Interviewer: What is the target, and where does the binder sit on it?

Designer: It is bS16, a protein of the small ribosomal subunit, here from Fibrobacterota. The binder is a nanobody, modelled against a mostly helical site that mixes hydrophobic and charged side chains. All structures and outcomes here come from computation rather than experiment.

Interviewer: The target sequence is: MPVKIRLARTGRKKIAKFRIVAADSRMTRDGRFLENIGTYDPQANPKVFEFNADRMNHWIKSGAQPTVTVKNLLKQDRFFEKMEGLEKGLTPEQLGVERKGERKRKPKPKKEKKS

The starting nanobody is: EVQLVESGGGLVQPGGSLRLSCAASGFFFNYYAMSWVRQAPGKGLEWVATISDEGDRTYYVDSVKGRFTISRDNAKKSLYLQMNSLRAEDTAVYYCARHKYAGDFDPPNVELDHRGQGTLVTVSS

With residues numbered sequentially along each chain, not by an antibody scheme, what touches what?

Designer: In CDR1, Phe28, Tyr31 and Tyr32 gather around target Phe80. In CDR2, Asp53 and Glu54 pair with target lysines. In CDR3, Arg98 pairs with target Glu84, while Tyr101 and Ala102 meet target Glu81. This design is the first baseline, meaning the best so far, against which each new mutation is judged.

Interviewer: The first step is Y31F. What happens?

Designer: It scores far below the baseline. Binder Tyr31 lies against target Ile60, Lys71 and Phe80, and with phenylalanine the nanobody cannot be placed reliably. Only the hydroxyl is removed, which suggests that the ring's polar tip matters, although no hydrogen bond from it is seen to explain the loss.

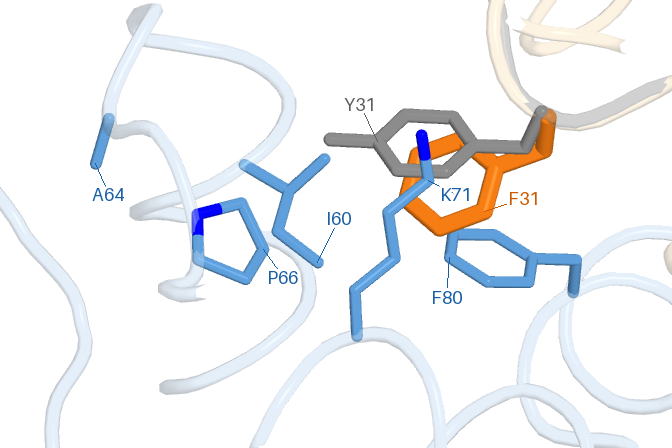
Y31F laid onto the earlier pose, with the old side chain gray, the new one orange, and target residues including Ile60, Lys71 and Phe80 blue. These views use one predicted model apiece and draw its polar contacts as dashes; a bond that most other predictions lack is treated as absent in the text.

Interviewer: What about D53F, in CDR2?

Designer: Predicted binding is much weaker. Binder Asp53 forms salt bridges with target Lys71 and Lys75, whereas the variant has no convincing pose. A bulky, neutral ring cannot balance those positive charges, which probably accounts for the damage.

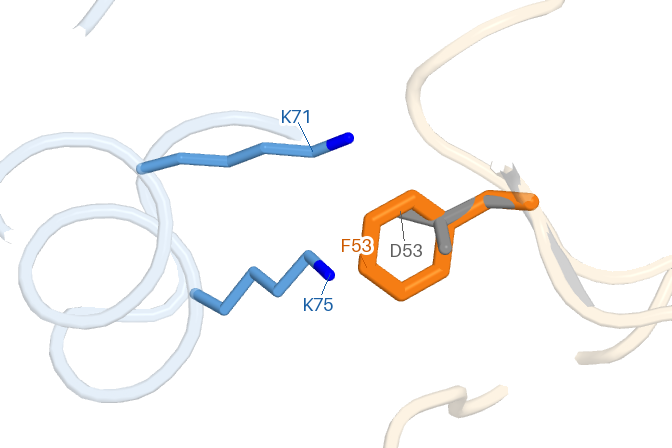
D53F laid onto the earlier pose, beside target Lys71 and Lys75.

Interviewer: And Y101L, in CDR3?

Designer: That is predicted to be harmless, but brings no gain, so the binder keeps Tyr101. Leucine rests against target Arg78 and Glu81 just as tyrosine does. The contact apparently needs neither an aromatic ring nor a hydroxyl.

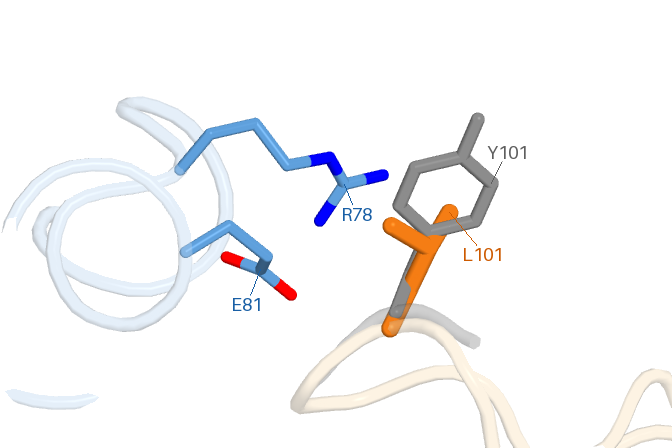
Y101L with target Arg78 and Glu81.

Interviewer: How does V110P fare, further along that loop?

Designer: It scores above the baseline and is carried forward. Neither valine nor proline keeps a steady hold on the target, so direct contacts don't explain the gain. The pose does shift, and because proline restricts the backbone, it may favor a CDR3 shape that fits better.

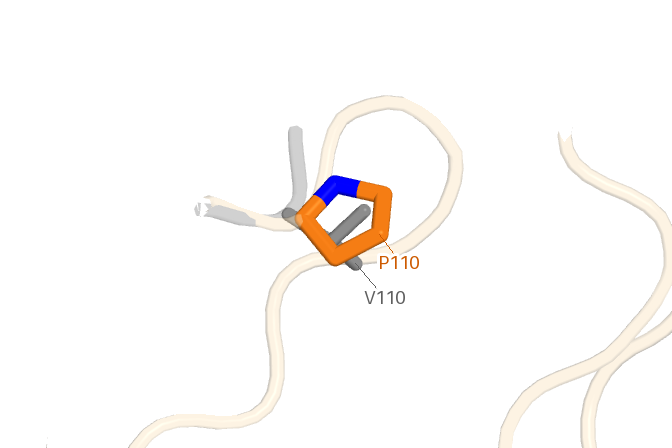
V110P, with the old binder laid onto the new pose and no target residue close enough to draw.

Interviewer: With Pro110 in the binder, what does F28Y do?

Designer: Predicted binding is about the same, and the binder retains Phe28. Both rings sit against target Ile60, Lys61, Phe80 and Met83. Tyrosine adds a hydrogen bond to target Asn57 as the pose moves, but that bond may only repay the cost of taking the hydroxyl out of water.

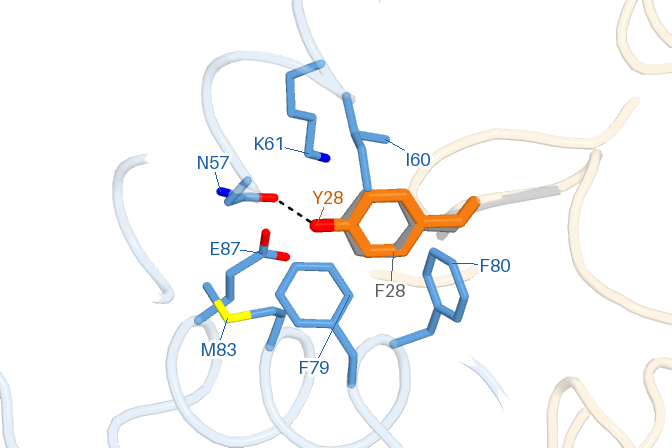
F28Y among target Asn57, Ile60, Lys61, Phe80 and Met83.

Interviewer: The next step is D53Q. What is the result?

Designer: It is computed to be strongly unfavorable. The baseline's salt bridges to target Lys71 and Lys75 give way to a complex with no dependable arrangement. Glutamine can form hydrogen bonds, but it is longer than aspartate and uncharged, so polarity alone seems insufficient.

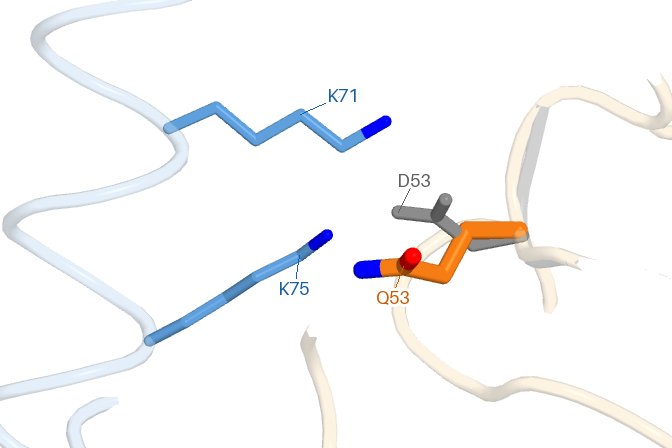
D53Q overlaid on the earlier pose, near target Lys71 and Lys75.

Interviewer: Back in CDR1, how does Y31I compare?

Designer: It is expected to hurt badly. In this baseline, binder Tyr31 fits against target Ile60, Pro66, Lys71 and Phe80, while isoleucine leaves the placement uncertain. A short, branched side chain is a poor copy of a flat ring. Since phenylalanine also fails, the site seems to favor ring and hydroxyl together.

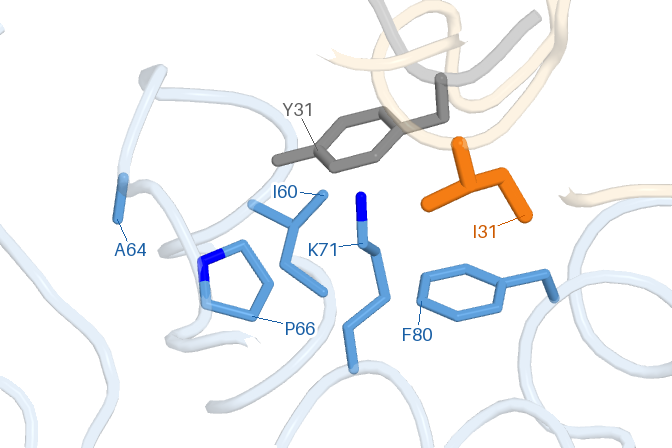
Y31I with target Ile60, Ala64, Pro66, Lys71 and Phe80.

Interviewer: What comes of G103H, in CDR3?

Designer: The variant scores far below the baseline. Binder Gly103 only grazes target Lys75, and with histidine no trustworthy pose emerges. The ring may be too bulky here, or poorly matched to the positive surroundings, but so light an original contact cannot settle the reason.

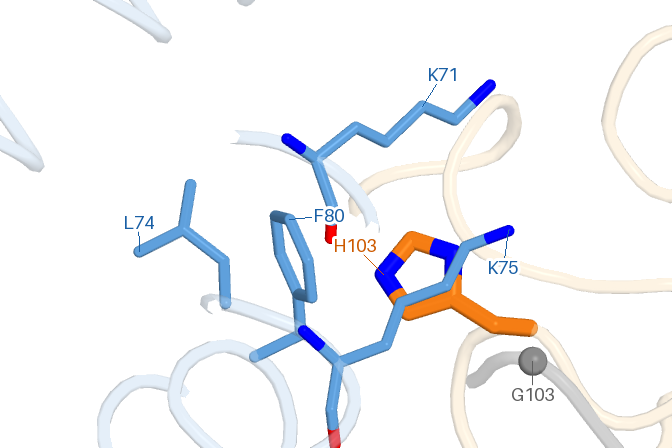
G103H laid onto the earlier pose, with target Lys71, Leu74, Lys75 and Phe80.

Interviewer: And D53E?

Designer: That mutation is predicted to be very harmful. Glutamate keeps the charge that binder Asp53 offers to target Lys71 and Lys75, yet the nanobody no longer finds a clear position. With phenylalanine and glutamine failing too, the likely requirement is a carboxylate held at aspartate's shorter reach.

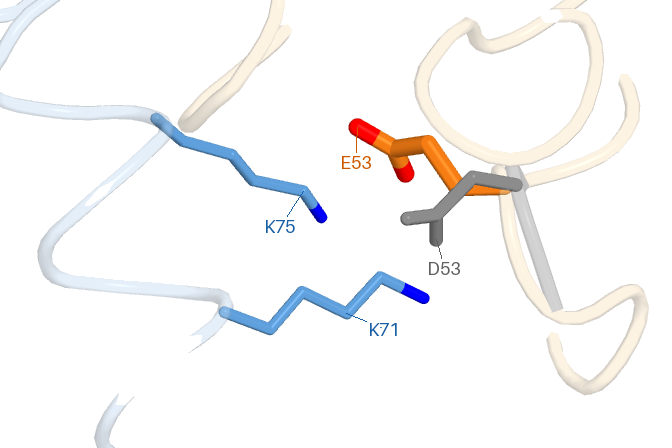
D53E superimposed on the earlier pose, next to target Lys71 and Lys75.

Interviewer: What does G103D give?

Designer: Predicted binding is stronger, and Asp103 joins Pro110 in the baseline. Where glycine merely brushes target Lys75, aspartate lies against it and forms a salt bridge with target Arg78. The pose adjusts: binder Tyr31 gains a backbone hydrogen bond to target Lys75, and binder Ala102 trades its packing against target Phe80 for Lys75. Unlike histidine, a small acid appears to suit this basic patch.

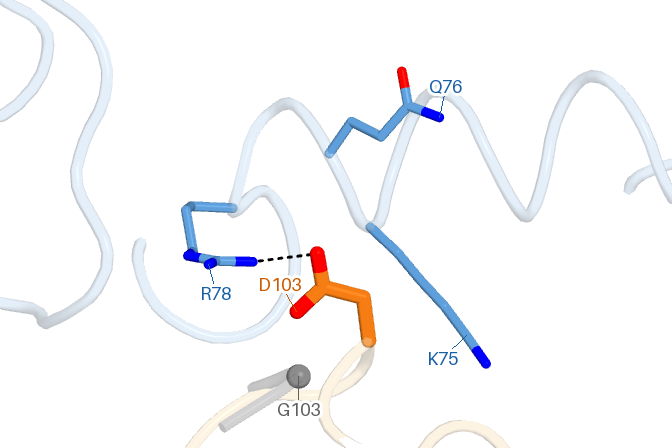
G103D with target Lys75, Gln76 and Arg78.

Interviewer: On that baseline, what is the effect of R57K?

Designer: It scores about level, so the binder keeps Arg57. Neither side chain at this CDR2 position makes lasting contact with the target, and the positive charge is preserved, so little changes at the interface.

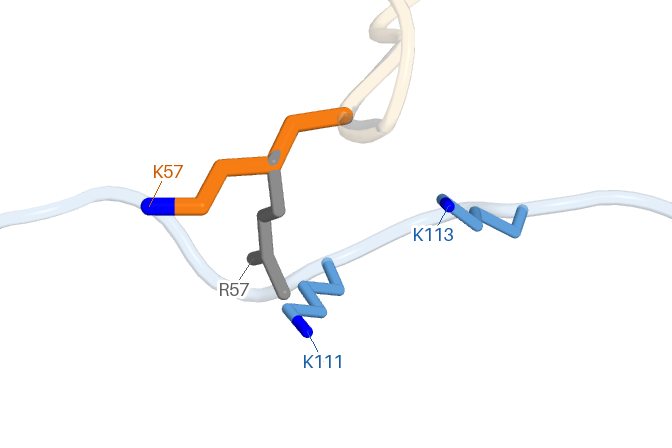
R57K, with the old binder laid onto the new pose, near target Lys111 and Lys113.

Interviewer: How about L112I?

Designer: It is computed to be neutral and is not kept. Neither leucine nor isoleucine engages the target steadily from this CDR3 position, and the loop seems to tolerate different branching in a hydrophobic side chain of the same size.

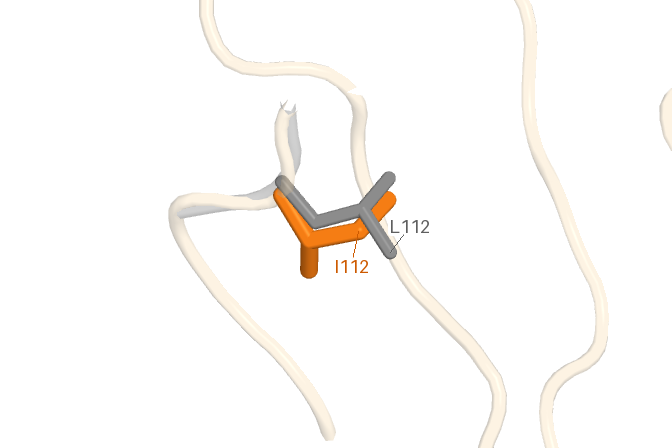
L112I, with no target residue near enough to be shown.

Interviewer: Where does K100R land?

Designer: Predicted binding is essentially unchanged, and Lys100 stays in the binder. Lysine skims target Glu81, while arginine also reaches lightly toward target Leu95 and Gly96. Such glancing contacts probably add too little to matter.

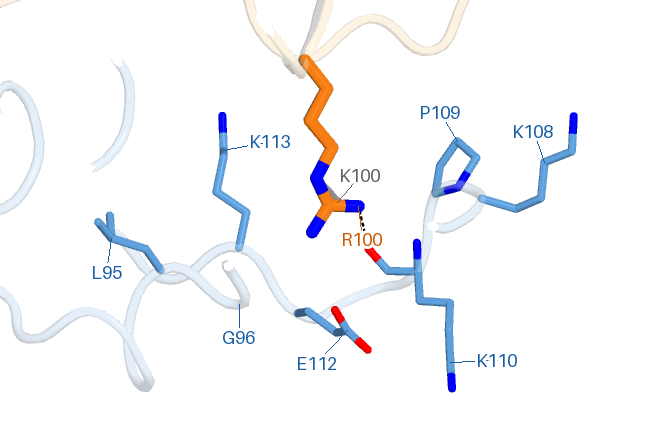
K100R, with the old binder laid onto the new pose and target residues including Leu95 and Gly96.

Interviewer: And the opposite exchange nearby, R98K?

Designer: This one is predicted to be helpful, and it enters the baseline. Binder Arg98 has a salt bridge with target Glu84, which lysine hardly reaches. As the pose shifts, however, binder Phe27 and Phe28 settle against that glutamate, and Phe28 gains a backbone hydrogen bond to it. Giving up the salt bridge may let CDR1 make a better set of contacts.

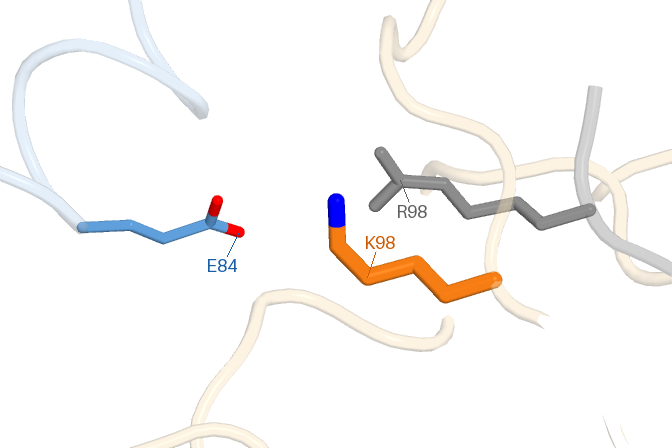
R98K beside target Glu84.

Interviewer: What happens with Y32I?

Designer: It scores far below the new baseline. Binder Tyr32 presses against target Phe80 and Glu84 and hydrogen-bonds to the latter, while isoleucine holds no stable contact. In the altered pose, binder Phe27 comes away from Glu84, and binder Phe28 and Tyr31 lose their backbone hydrogen bonds. Binder Lys98 gains a salt bridge to target Glu84, but binder Asp113 brings a like charge close to that same residue. The tyrosine thus appears to support the whole CDR1 arrangement.

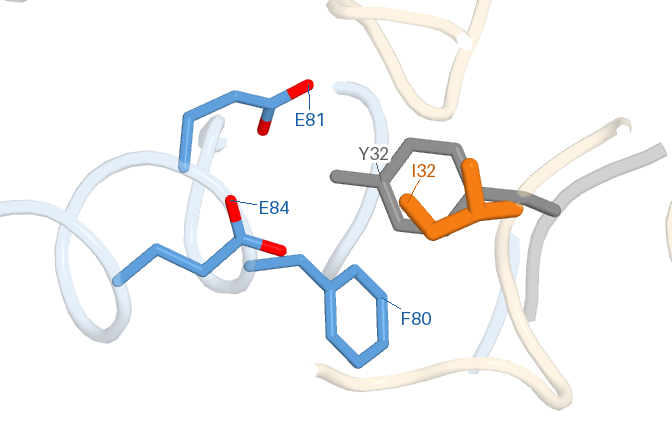
Y32I with target Phe80, Glu81 and Glu84.

Interviewer: Returning to CDR2, what about E54D?

Designer: It is expected neither to help nor to hurt, so the binder retains Glu54. The pose moves, and the salt bridge to target Lys71 dwindles to a faint touch with the shorter aspartate. That bridge seems dispensable, in contrast to those of binder Asp53 next door.

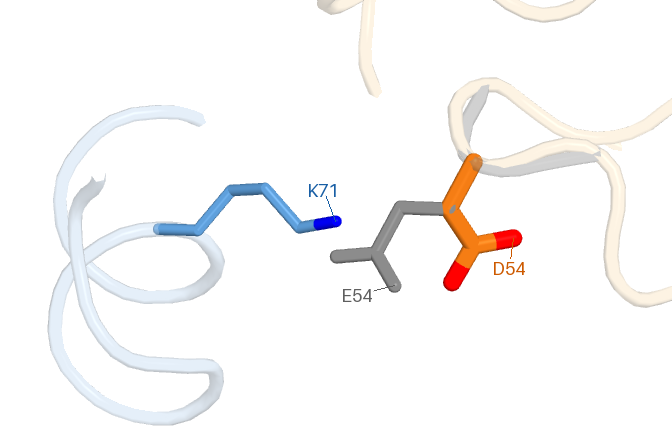
E54D, with the old binder laid onto the new pose, beside target Lys71.

Interviewer: How does A102R turn out?

Designer: Predicted binding is far weaker. Binder Ala102 nestles against target Lys75 and makes backbone hydrogen bonds to Lys75 and Glu81. With arginine, no reliable pose is found. A long, positive side chain probably crowds this close approach and may repel the target's lysines.

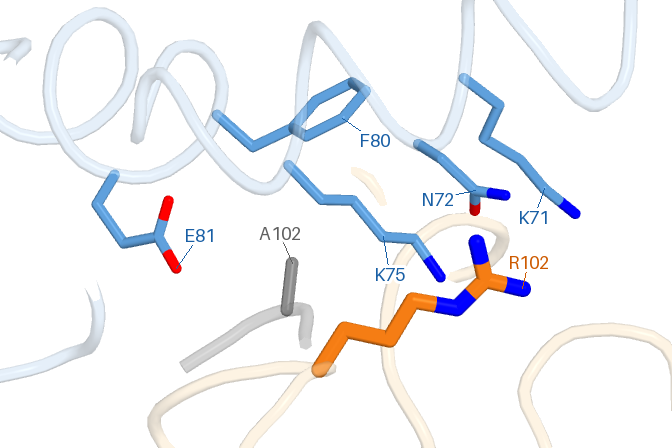
A102R laid onto the earlier pose, among target Lys71, Asn72, Lys75, Phe80 and Glu81.

Interviewer: And A102P at the same position?

Designer: It is computed to be highly unfavorable, so alanine stays. Proline touches target Lys75, Phe80 and Glu81, but the backbone hydrogen bonds disappear, plausibly because it has no amide hydrogen and constrains the loop. The shifted pose also costs binder Phe27 its contact with target Glu84, binder Tyr31 its backbone bond to target Lys75, and binder Tyr32 its contact with target Phe80.

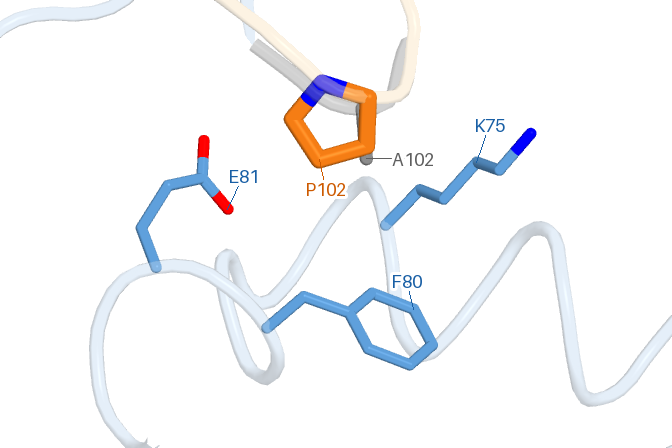
A102P with target Lys75, Phe80 and Glu81.

Interviewer: Which design is best overall?

Designer: The one carrying V110P, G103D and R98K. It scores far above the start, and its interface is predicted with moderate confidence. Its sequence is: EVQLVESGGGLVQPGGSLRLSCAASGFFFNYYAMSWVRQAPGKGLEWVATISDEGDRTYYVDSVKGRFTISRDNAKKSLYLQMNSLRAEDTAVYYCAKHKYADDFDPPNPELDHRGQGTLVTVSS

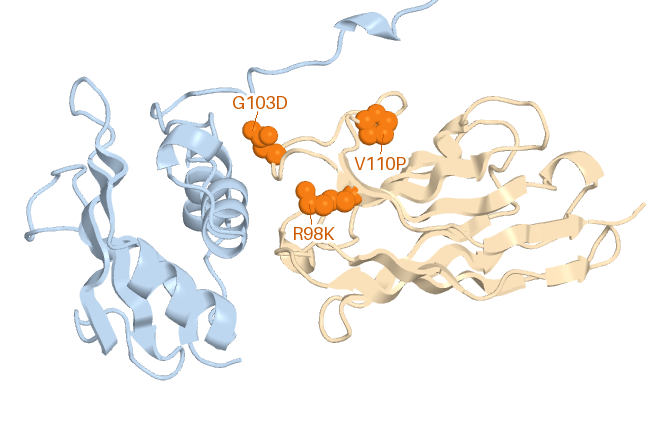
The final complex, with the target pale blue, the binder pale orange and the side chains changed from the start as orange spheres.

Interviewer: So what does this target want from a binder?

Designer: The predictions favor an aromatic CDR1 over the surface around target Ile60, Phe80 and Glu84. That means tyrosine at binder positions 31 and 32, and either phenylalanine or tyrosine at 28. They also favor short acids facing the basic patch, with binder Asp53 paired to target Lys71 and Lys75, and binder Asp103 to target Arg78.

In the binder's CDR3, they favor a small alanine at 102 with its backbone free to hydrogen-bond, lysine over arginine at 98, and proline at 110, the latter two probably acting through the pose. Binder positions 54, 57, 100, 101 and 112 tolerate the mutations tried without benefiting.

The changes to avoid, by these predictions, are altering the charge or length of binder Asp53, replacing Tyr31 or Tyr32 with purely hydrophobic side chains, putting histidine at 103, and placing arginine or proline at 102.